Antibody Fv designs against an arthropod KOW domain-containing protein

The starting design was an antibody Fv modelled against a strand-and-loop surface of an arthropod KOW domain-containing protein. All structures were predictions, and effects on binding were inferred from their computed interfaces rather than measured. Numbering runs sequentially along each chain.

Target: MKRNPLVTSSRRKNRKRHFSAPSHIRRRLMSAPLSKELRQKYNVKTMPVRKDDEVQVVRGHYKGQAVGKVIQVYRKKFIIYIERIQREKANGASVYVGIHPSKVCTIHLI

Starting design: VH: DVQLQESGPGLVKPSQSLSLTCSVTGYSKTSGYNDSWIRQFPGNKLEWMGYIYYSGFTYFNPSLKSRFSITRDTSKNQFFLKLNSVTTEDTATYYCTRGKGSSTELLFWGQGTSVTVSS VL: DIQLTQTTSSLSASLGDRVTISCRASQDVNNYLNWYQQKPDGTVKLLIYYASKLASGVPSRFTASGSGRDYSLAISNLEQEDIATYFCQQGWSNPWTFGGGTKLEIK

This is the structural model for those sequences.
């Protein structure tokens, strides 16, 4: 349901805006909510995710997995890689899973 | 220089609940931490029971089948174990631990408290 | 669950010796492997974290190495205070698990 009439609910238009945005907009889209403790400490609700920040996955398939350190921020694809959040390939090798910052909560800033 | 101390009853009857307290004292510069309960069975086998993270996030070992929970009182710098429906197989020495942030090593350990489940 | 195997459950050595304790994981733990010392009185201390890093306050005669599934702890110049049981622990995947322990005795 559309909560703000000034913004589109079209998935196609939102994805286009998301992936073609200038770098300063991409950086805002790469933000994650802060934990309650951090919000009180820094008086902001979200911050851009950076390498070495500690996050927990709060949404999606990997919800509840663990708290992990961000090992890579991939702004072009709007994903982050998180320590120990991996999947196993058929050959037994582990690969990192791309997680969108909206699915995590930052609990420690570097 | 962080110190942990377990406290609680040393004897619990089968089918009752076990409750333990870990009191944390001392100063730490790190704001992020994870608090765990570990138990050691007769015969020295160690089992990690679960943790509660600074944010309140928890994970409990599936081997405990929903009988186990961790809660905390951050104002008193304490965290708690509750284990329901205990049997003699829950007889062990129980340790509380604190680790740093998202790290996986158990950095600070309490002295351990012996708990016997017996009728 | 990741099983950790310490095939040697008991080890006897002389003062001044060098000993090596092994830990093998049932799958890769990617260096998220820690070592602990449990003294006879039951107190436990972290020795090594992240496969090879020495914890604060631990003597340099403790060293560790390994990767993938295979890890080891070495103790040089054994001292009387090294009488203890040594455990490995993996932090790669929940639930975290421990090895069965290796008891070190000084003869």
């Amino acid at each position: 349901m559309k909560r703000n009439p000034l913004v589109t609910s079209s998935r196609r238009k939102n994805r286009k805006r998301h992936f073609s945005a200038p770098s300063h907009i991409r950086r805002r889209l790469m933000s994650a909510p802060l934990s309650k403790e951090l919000r009180q400490k820094y008086n902001v609700k979200t911050m851009p995710v950076r390498k070495d920040d500690e996050v927990q996955v709060v949404r999606g398939h990997y919800k509840g997995q663990a708290v992990g350190k961000v090992i890579q921020v991939y702004r072009k694809k709007f994903i982050i890689y998180i320590e120990r959040i991996q999947r196993e390939k058929a050959n037994g090798a582990s690969v990192y899973v791309g997680i969108h910052p909206s699915k995590v909560c930052t609990i420690h800033l570097i | 220089d962080v110190q942990l101390q377990e406290s609680g009853p040393g004897l619990v009857k089968p089918s009752q609940s076990l409750s333990l307290t870990c009191s944390v004292t001392g100063y730490s510069k790190t704001s992020g931490y994870n608090d765990s309960w570990i138990r050691q069975f007769p015969g020295n086998k160690l089992e990690w029971m679960g943790y509660i993270y600074y944010s309140g996030f928890t994970y409990f070992n599936p081997s405990l089948k929903s009988r186990f929970s961790i809660t905390r009182d951050t104002s008193k710098n304490q965290f708690f174990l509750k284990l329901n429906s205990v049997t003699t197989e829950d007889t062990a020495t129980y340790y509380c631990t604190r680790g740093k942030g998202s790290s996986t090593e158990l950095l600070f350990w309490g002295q351990g408290t012996s708990v016997t489940v017996s009728s | 669950d990741i099983q950790l195997t310490q095939t040697t459950s008991s080890l006897s050595a002389s003062l001044g010796d060098r000993v090596t304790i092994s830990c093998r994981a049932s799958q890769d733990v990617n260096n998220y492997l820690n070592w602990y010392q449990q003294k006879p009185d039951g107190t436990v201390k972290l020795l090594i974290y992240y496969a090879s890093k020495l914890a604060s306050g631990v003597p340099s005669r403790f060293t560790a190495s390994g990767s993938g599934r295979d890890y080891s702890l070495a103790i040089s110049n054994l001292e009387q205070e090294d009488i203890a049981t040594y455990f490995c622990q993996q932090g790669w995947s929940n639930p975290w698990t421990f090895g069965g322990g290796t008891k070190l005795e000084i003869k």

In CDR-H2, VH Tyr53, Ser55 and Phe57 covered target Val67 and Ile107. In CDR-H3, VH Ser102 hydrogen-bonded to target Glu54 and Arg84. VL Tyr32 and Trp92 lay against the target's Glu83–Gln86 stretch. Each trial altered the best design so far, called the parent.

The first trial, VL Y32K in CDR-L1, came out behind in the prediction. The tyrosine had hydrogen-bonded to target Glu83 and rested against both it and Arg84. The lysine variant could not be placed reliably, so its contacts were unknown. A positive charge beside target Arg84 may have been unfavorable.

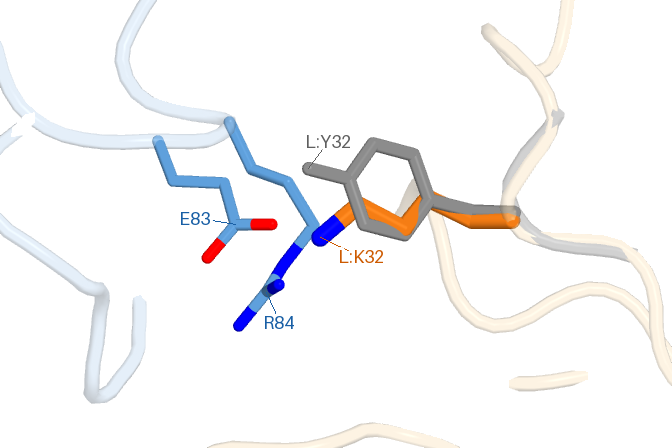
VL Y32K laid onto the parent's pose near target Glu83 and Arg84, with the old side chain gray, the new one orange and target residues blue. In every panel, a dashed line is a polar contact in that particular model; the discussion ignores those that don't recur across predictions.

With VH G32N in CDR-H1, the modelled interface improved. Glycine had only grazed target His108, whereas asparagine lay against it and hydrogen-bonded to target Glu54. A short hydrogen-bond donor seemed to suit the space beside this acid. The variant became the parent.

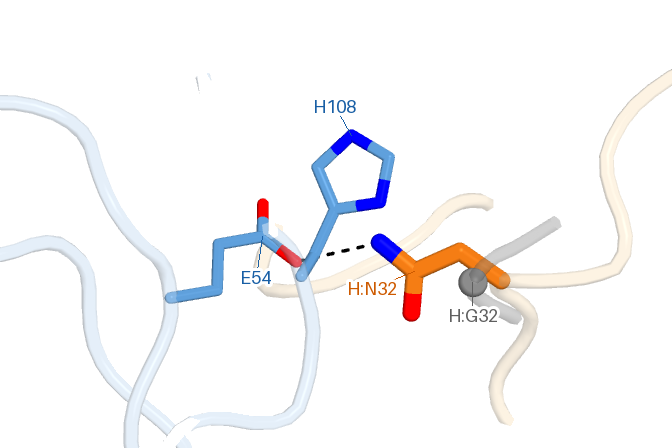
VH G32N with target Glu54 and His108.

VL S93E in CDR-L3 left the ranking essentially unchanged. Neither serine nor glutamate touched the target consistently, so the added charge apparently had no partner. The parent stayed.

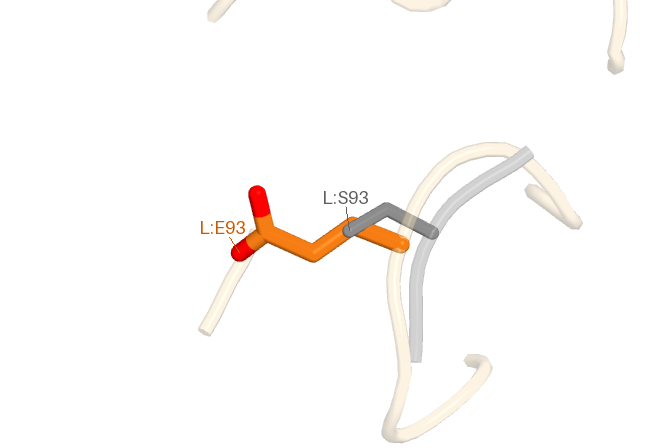
VL S93E, with no target residue close enough to be drawn.

VH Y53Q in CDR-H2 ranked far lower. The tyrosine ring had rested on target Val67, and the glutamine variant gave no dependable pose. A flexible polar side chain was probably a poor cover for this hydrophobic patch.

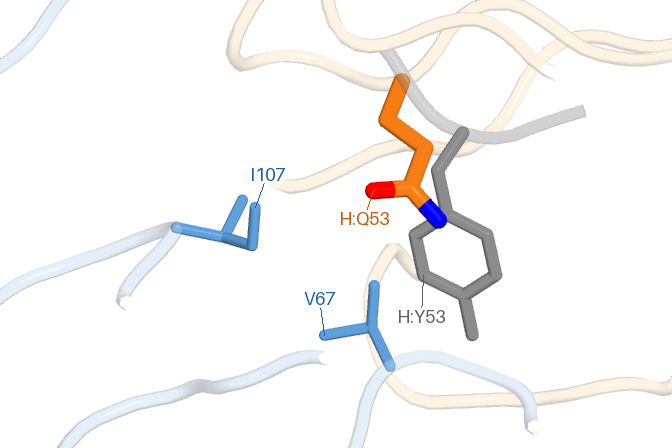
VH Y53Q with target Val67 and Ile107.

The next trial combined VH Y54S, VL Y32V and VL S93E, and was superior by the score. VH Tyr54 had hydrogen-bonded to the backbone of target Ile107, while serine only brushed target His108. VL Val32 gave up the tyrosine's contacts with target Glu83 and leaned on Arg84. VL Glu93 now skimmed target Gly64, Gln65 and Ala66.

The pose also shifted. VH Ser55 traded its packing against target Ile107 for a hydrogen bond to that residue's backbone, and VH Phe57 moved from target Gln56 to Ile107. VH Ser102 gained a hydrogen bond to target Glu83, while VH Thr104 lost contact with target Arg84. Removing two bulky rings may have let the Fv settle differently, but no single swap could be credited. All three were carried forward.

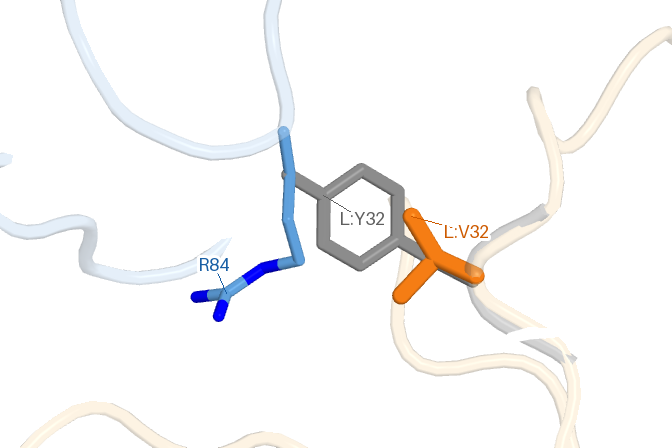
VL Y32V with target Arg84, the old binder laid onto the new pose.

VL W92H in CDR-L3 scored level with the parent. Tryptophan had contacted target Tyr62, Gln65 and Ile85. The smaller histidine reached only Gln65 of these, but preserved the hydrogen bonds to it and to the target's Ala66 backbone. New hydrogen bonds from VL Asn30 to the target's Arg84 backbone and from VL Tyr50 to target Gln86 perhaps offset the lost packing. Tryptophan was retained.

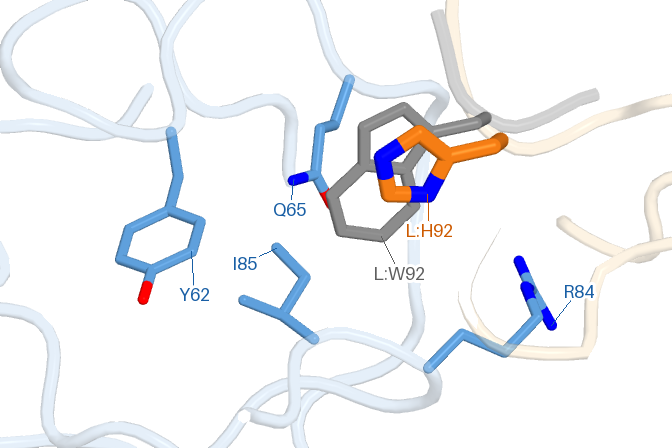
VL W92H with target Tyr62, Gln65, Arg84 and Ile85.

Predicted affinity increased with VL N94L, also in CDR-L3. Both residues made a backbone-to-backbone hydrogen bond with target Gly64, but leucine also nestled against target Ala66. Its nonpolar side chain probably suited the alanine's methyl group better than an amide did. This variant became the parent.

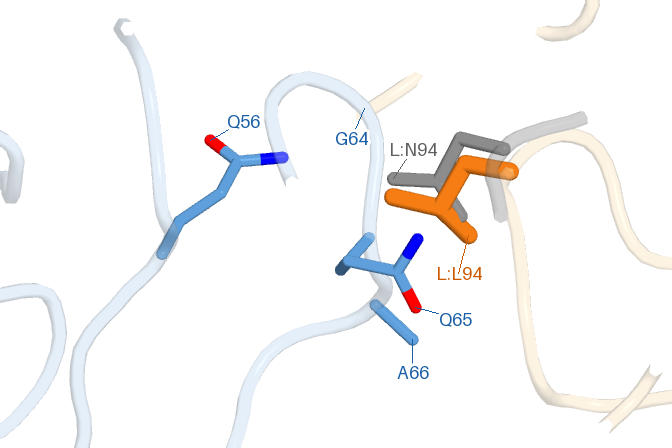
VL N94L with target Gln56, Gly64, Gln65 and Ala66.

VH G101F in CDR-H3 made the modelled interface deteriorate sharply. Glycine had lain at the edge of contact with target Glu54, and no trustworthy pose emerged with phenylalanine. The ring may have crowded the site or changed the loop shape that positioned VH Ser102.

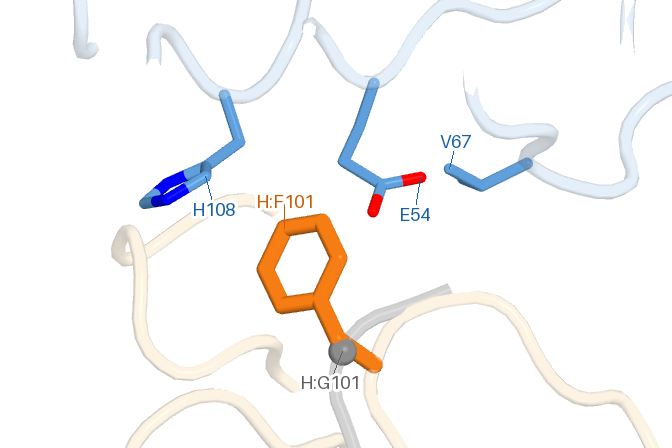
VH G101F with target Glu54, Val67 and His108.

VH F57Y in CDR-H2 made no appreciable difference to the prediction. Both rings sat against target Ile107, and the tyrosine added a hydrogen bond to target Gln56. That bond may only have repaid the cost of taking the hydroxyl out of water. Phenylalanine stayed.

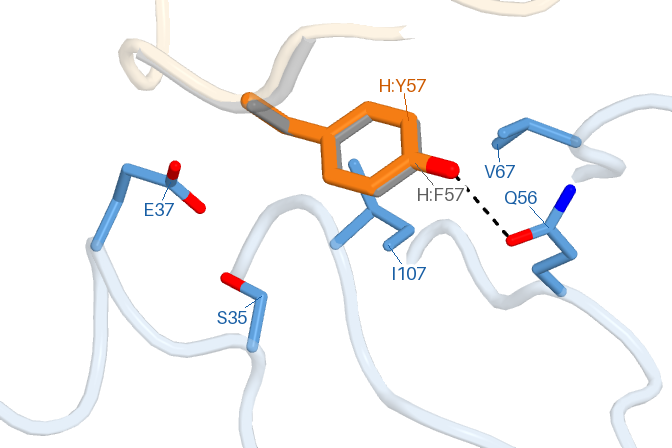
VH F57Y with target Ser35, Glu37, Gln56, Val67 and Ile107.

VH N32S ranked about even with the parent. Like asparagine, serine hydrogen-bonded to target Glu54 and lay against His108, although VH Ser102 lost its backbone hydrogen bond to that glutamate. Either small polar residue appeared to serve, and asparagine was kept.

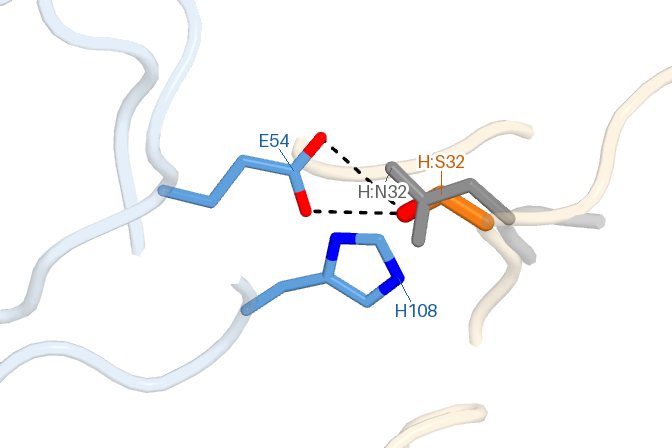
VH N32S with target Glu54 and His108.

VL W96F in CDR-L3 came out ahead in the prediction. Both side chains rested against target Ala66, so the contacts did not explain the gain. The smaller ring may simply have fitted more comfortably. The swap passed into the parent.

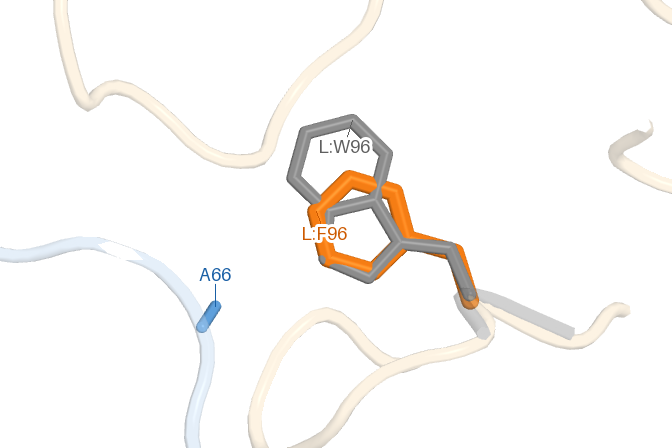
VL W96F with target Ala66.

Predicted affinity decreased steeply with VH S55R in CDR-H2. Serine had hydrogen-bonded to the backbone of target Ile107. Arginine instead reached target His108, packing and hydrogen-bonding there, and brought its positive charge close to target Lys41. Repulsion and the lost backbone bond probably outweighed the new contacts.

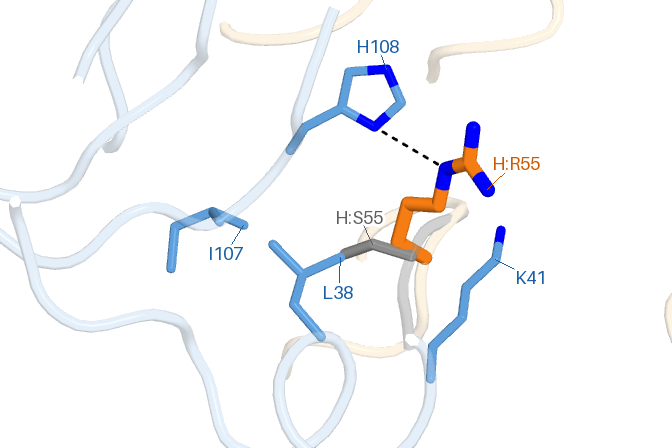
VH S55R with target Leu38, Lys41, Ile107 and His108.

VH N32Y was far inferior by the score. Tyrosine still lay against target His108 but lost the hydrogen bond to Glu54, and a new bond between VL Tyr50 and target Gln86 did not compensate. Since asparagine and serine both reached the glutamate, tyrosine was probably too large to present its hydroxyl there.

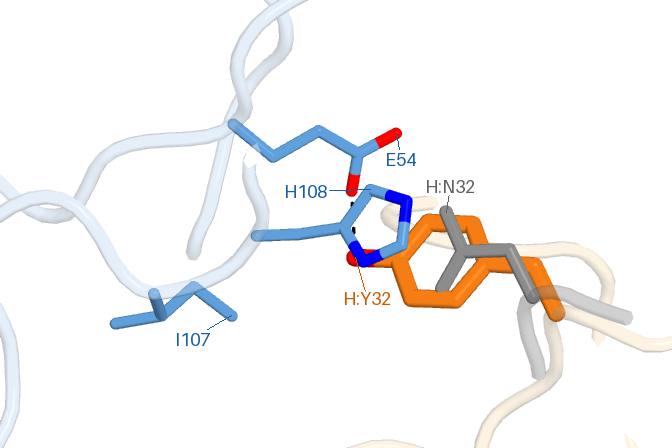
VH N32Y with target Glu54, Ile107 and His108.

VL F96L ranked lower. Phenylalanine had touched target Ala66, whereas leucine made no lasting contact with the target. VH Thr104 also lost the contact with target Arg84 that it had in this parent, and VL Trp92 lost its hydrogen bond to target Gln65. Set beside the tryptophan result, this suggested that a single aromatic ring filled the space best.

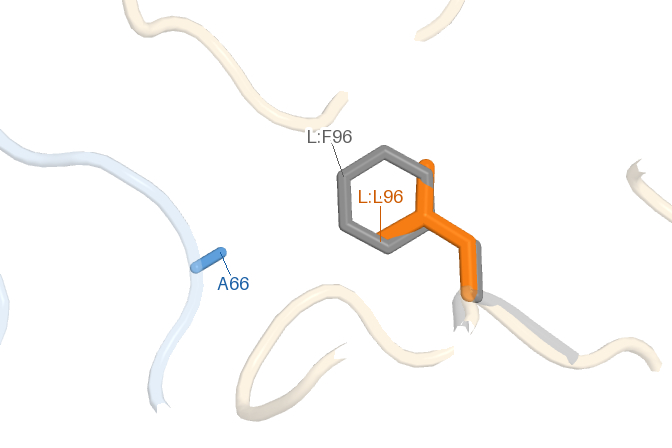
VL F96L with target Ala66.

With VL G91F in CDR-L3, the design fell far behind in the prediction. Phenylalanine, like glycine, only grazed target Ala66. The losses were across in CDR-H3, where VH Ser102 lost its packing with target Glu54 and its hydrogen bond to Glu83, and VH Thr104 left target Arg84. The added bulk may have displaced that neighboring loop.

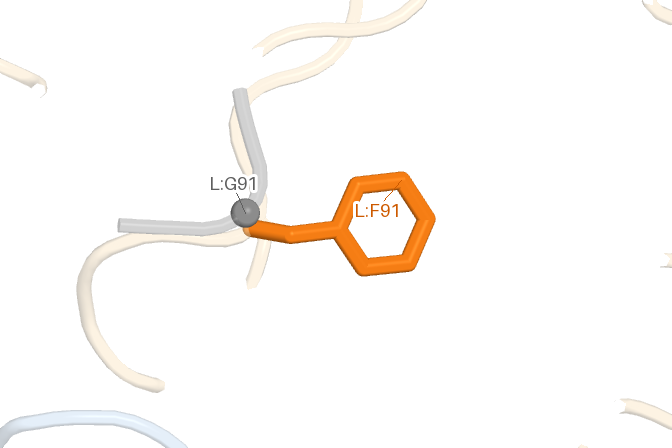
VL G91F, with no target residue close enough to be drawn.

The best design overall carried VH G32N and Y54S with VL Y32V, S93E, N94L and W96F. It ranked far higher than the start, and its interface was predicted with confidence.

Final design: VH: DVQLQESGPGLVKPSQSLSLTCSVTGYSKTSNYNDSWIRQFPGNKLEWMGYIYSSGFTYFNPSLKSRFSITRDTSKNQFFLKLNSVTTEDTATYYCTRGKGSSTELLFWGQGTSVTVSS VL: DIQLTQTTSSLSASLGDRVTISCRASQDVNNVLNWYQQKPDGTVKLLIYYASKLASGVPSRFTASGSGRDYSLAISNLEQEDIATYFCQQGWELPFTFGGGTKLEIK

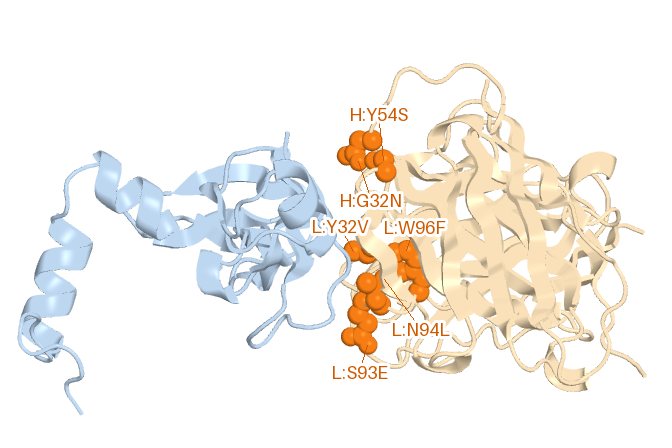
The whole final complex, with the target pale blue, the binder pale orange and side chains that differ from the start as orange spheres.

The predictions favored small polar residues facing target Glu54: asparagine or serine at VH 32, alongside VH Ser102, which also bonded to target Glu83 and Arg84. They favored an aromatic cover over target Val67 and Ile107, from VH Tyr53 and either phenylalanine or tyrosine at VH 57, with VH Ser55 bonding to the target backbone. Around target Ala66 they preferred nonpolar VL Leu94 and Phe96, while tryptophan or histidine at VL 92 held target Gln65. VH Thr104 and VL Val32 and Tyr50 lay against target Arg84 in the best model.

The predictions disfavored positive charge at VH 55 or VL 32, near target Lys41 and Arg84 respectively, and large rings at VH 32, VH 101 or VL 91. They also argued against replacing the ring at VH 53 with glutamine or the one at VL 96 with leucine.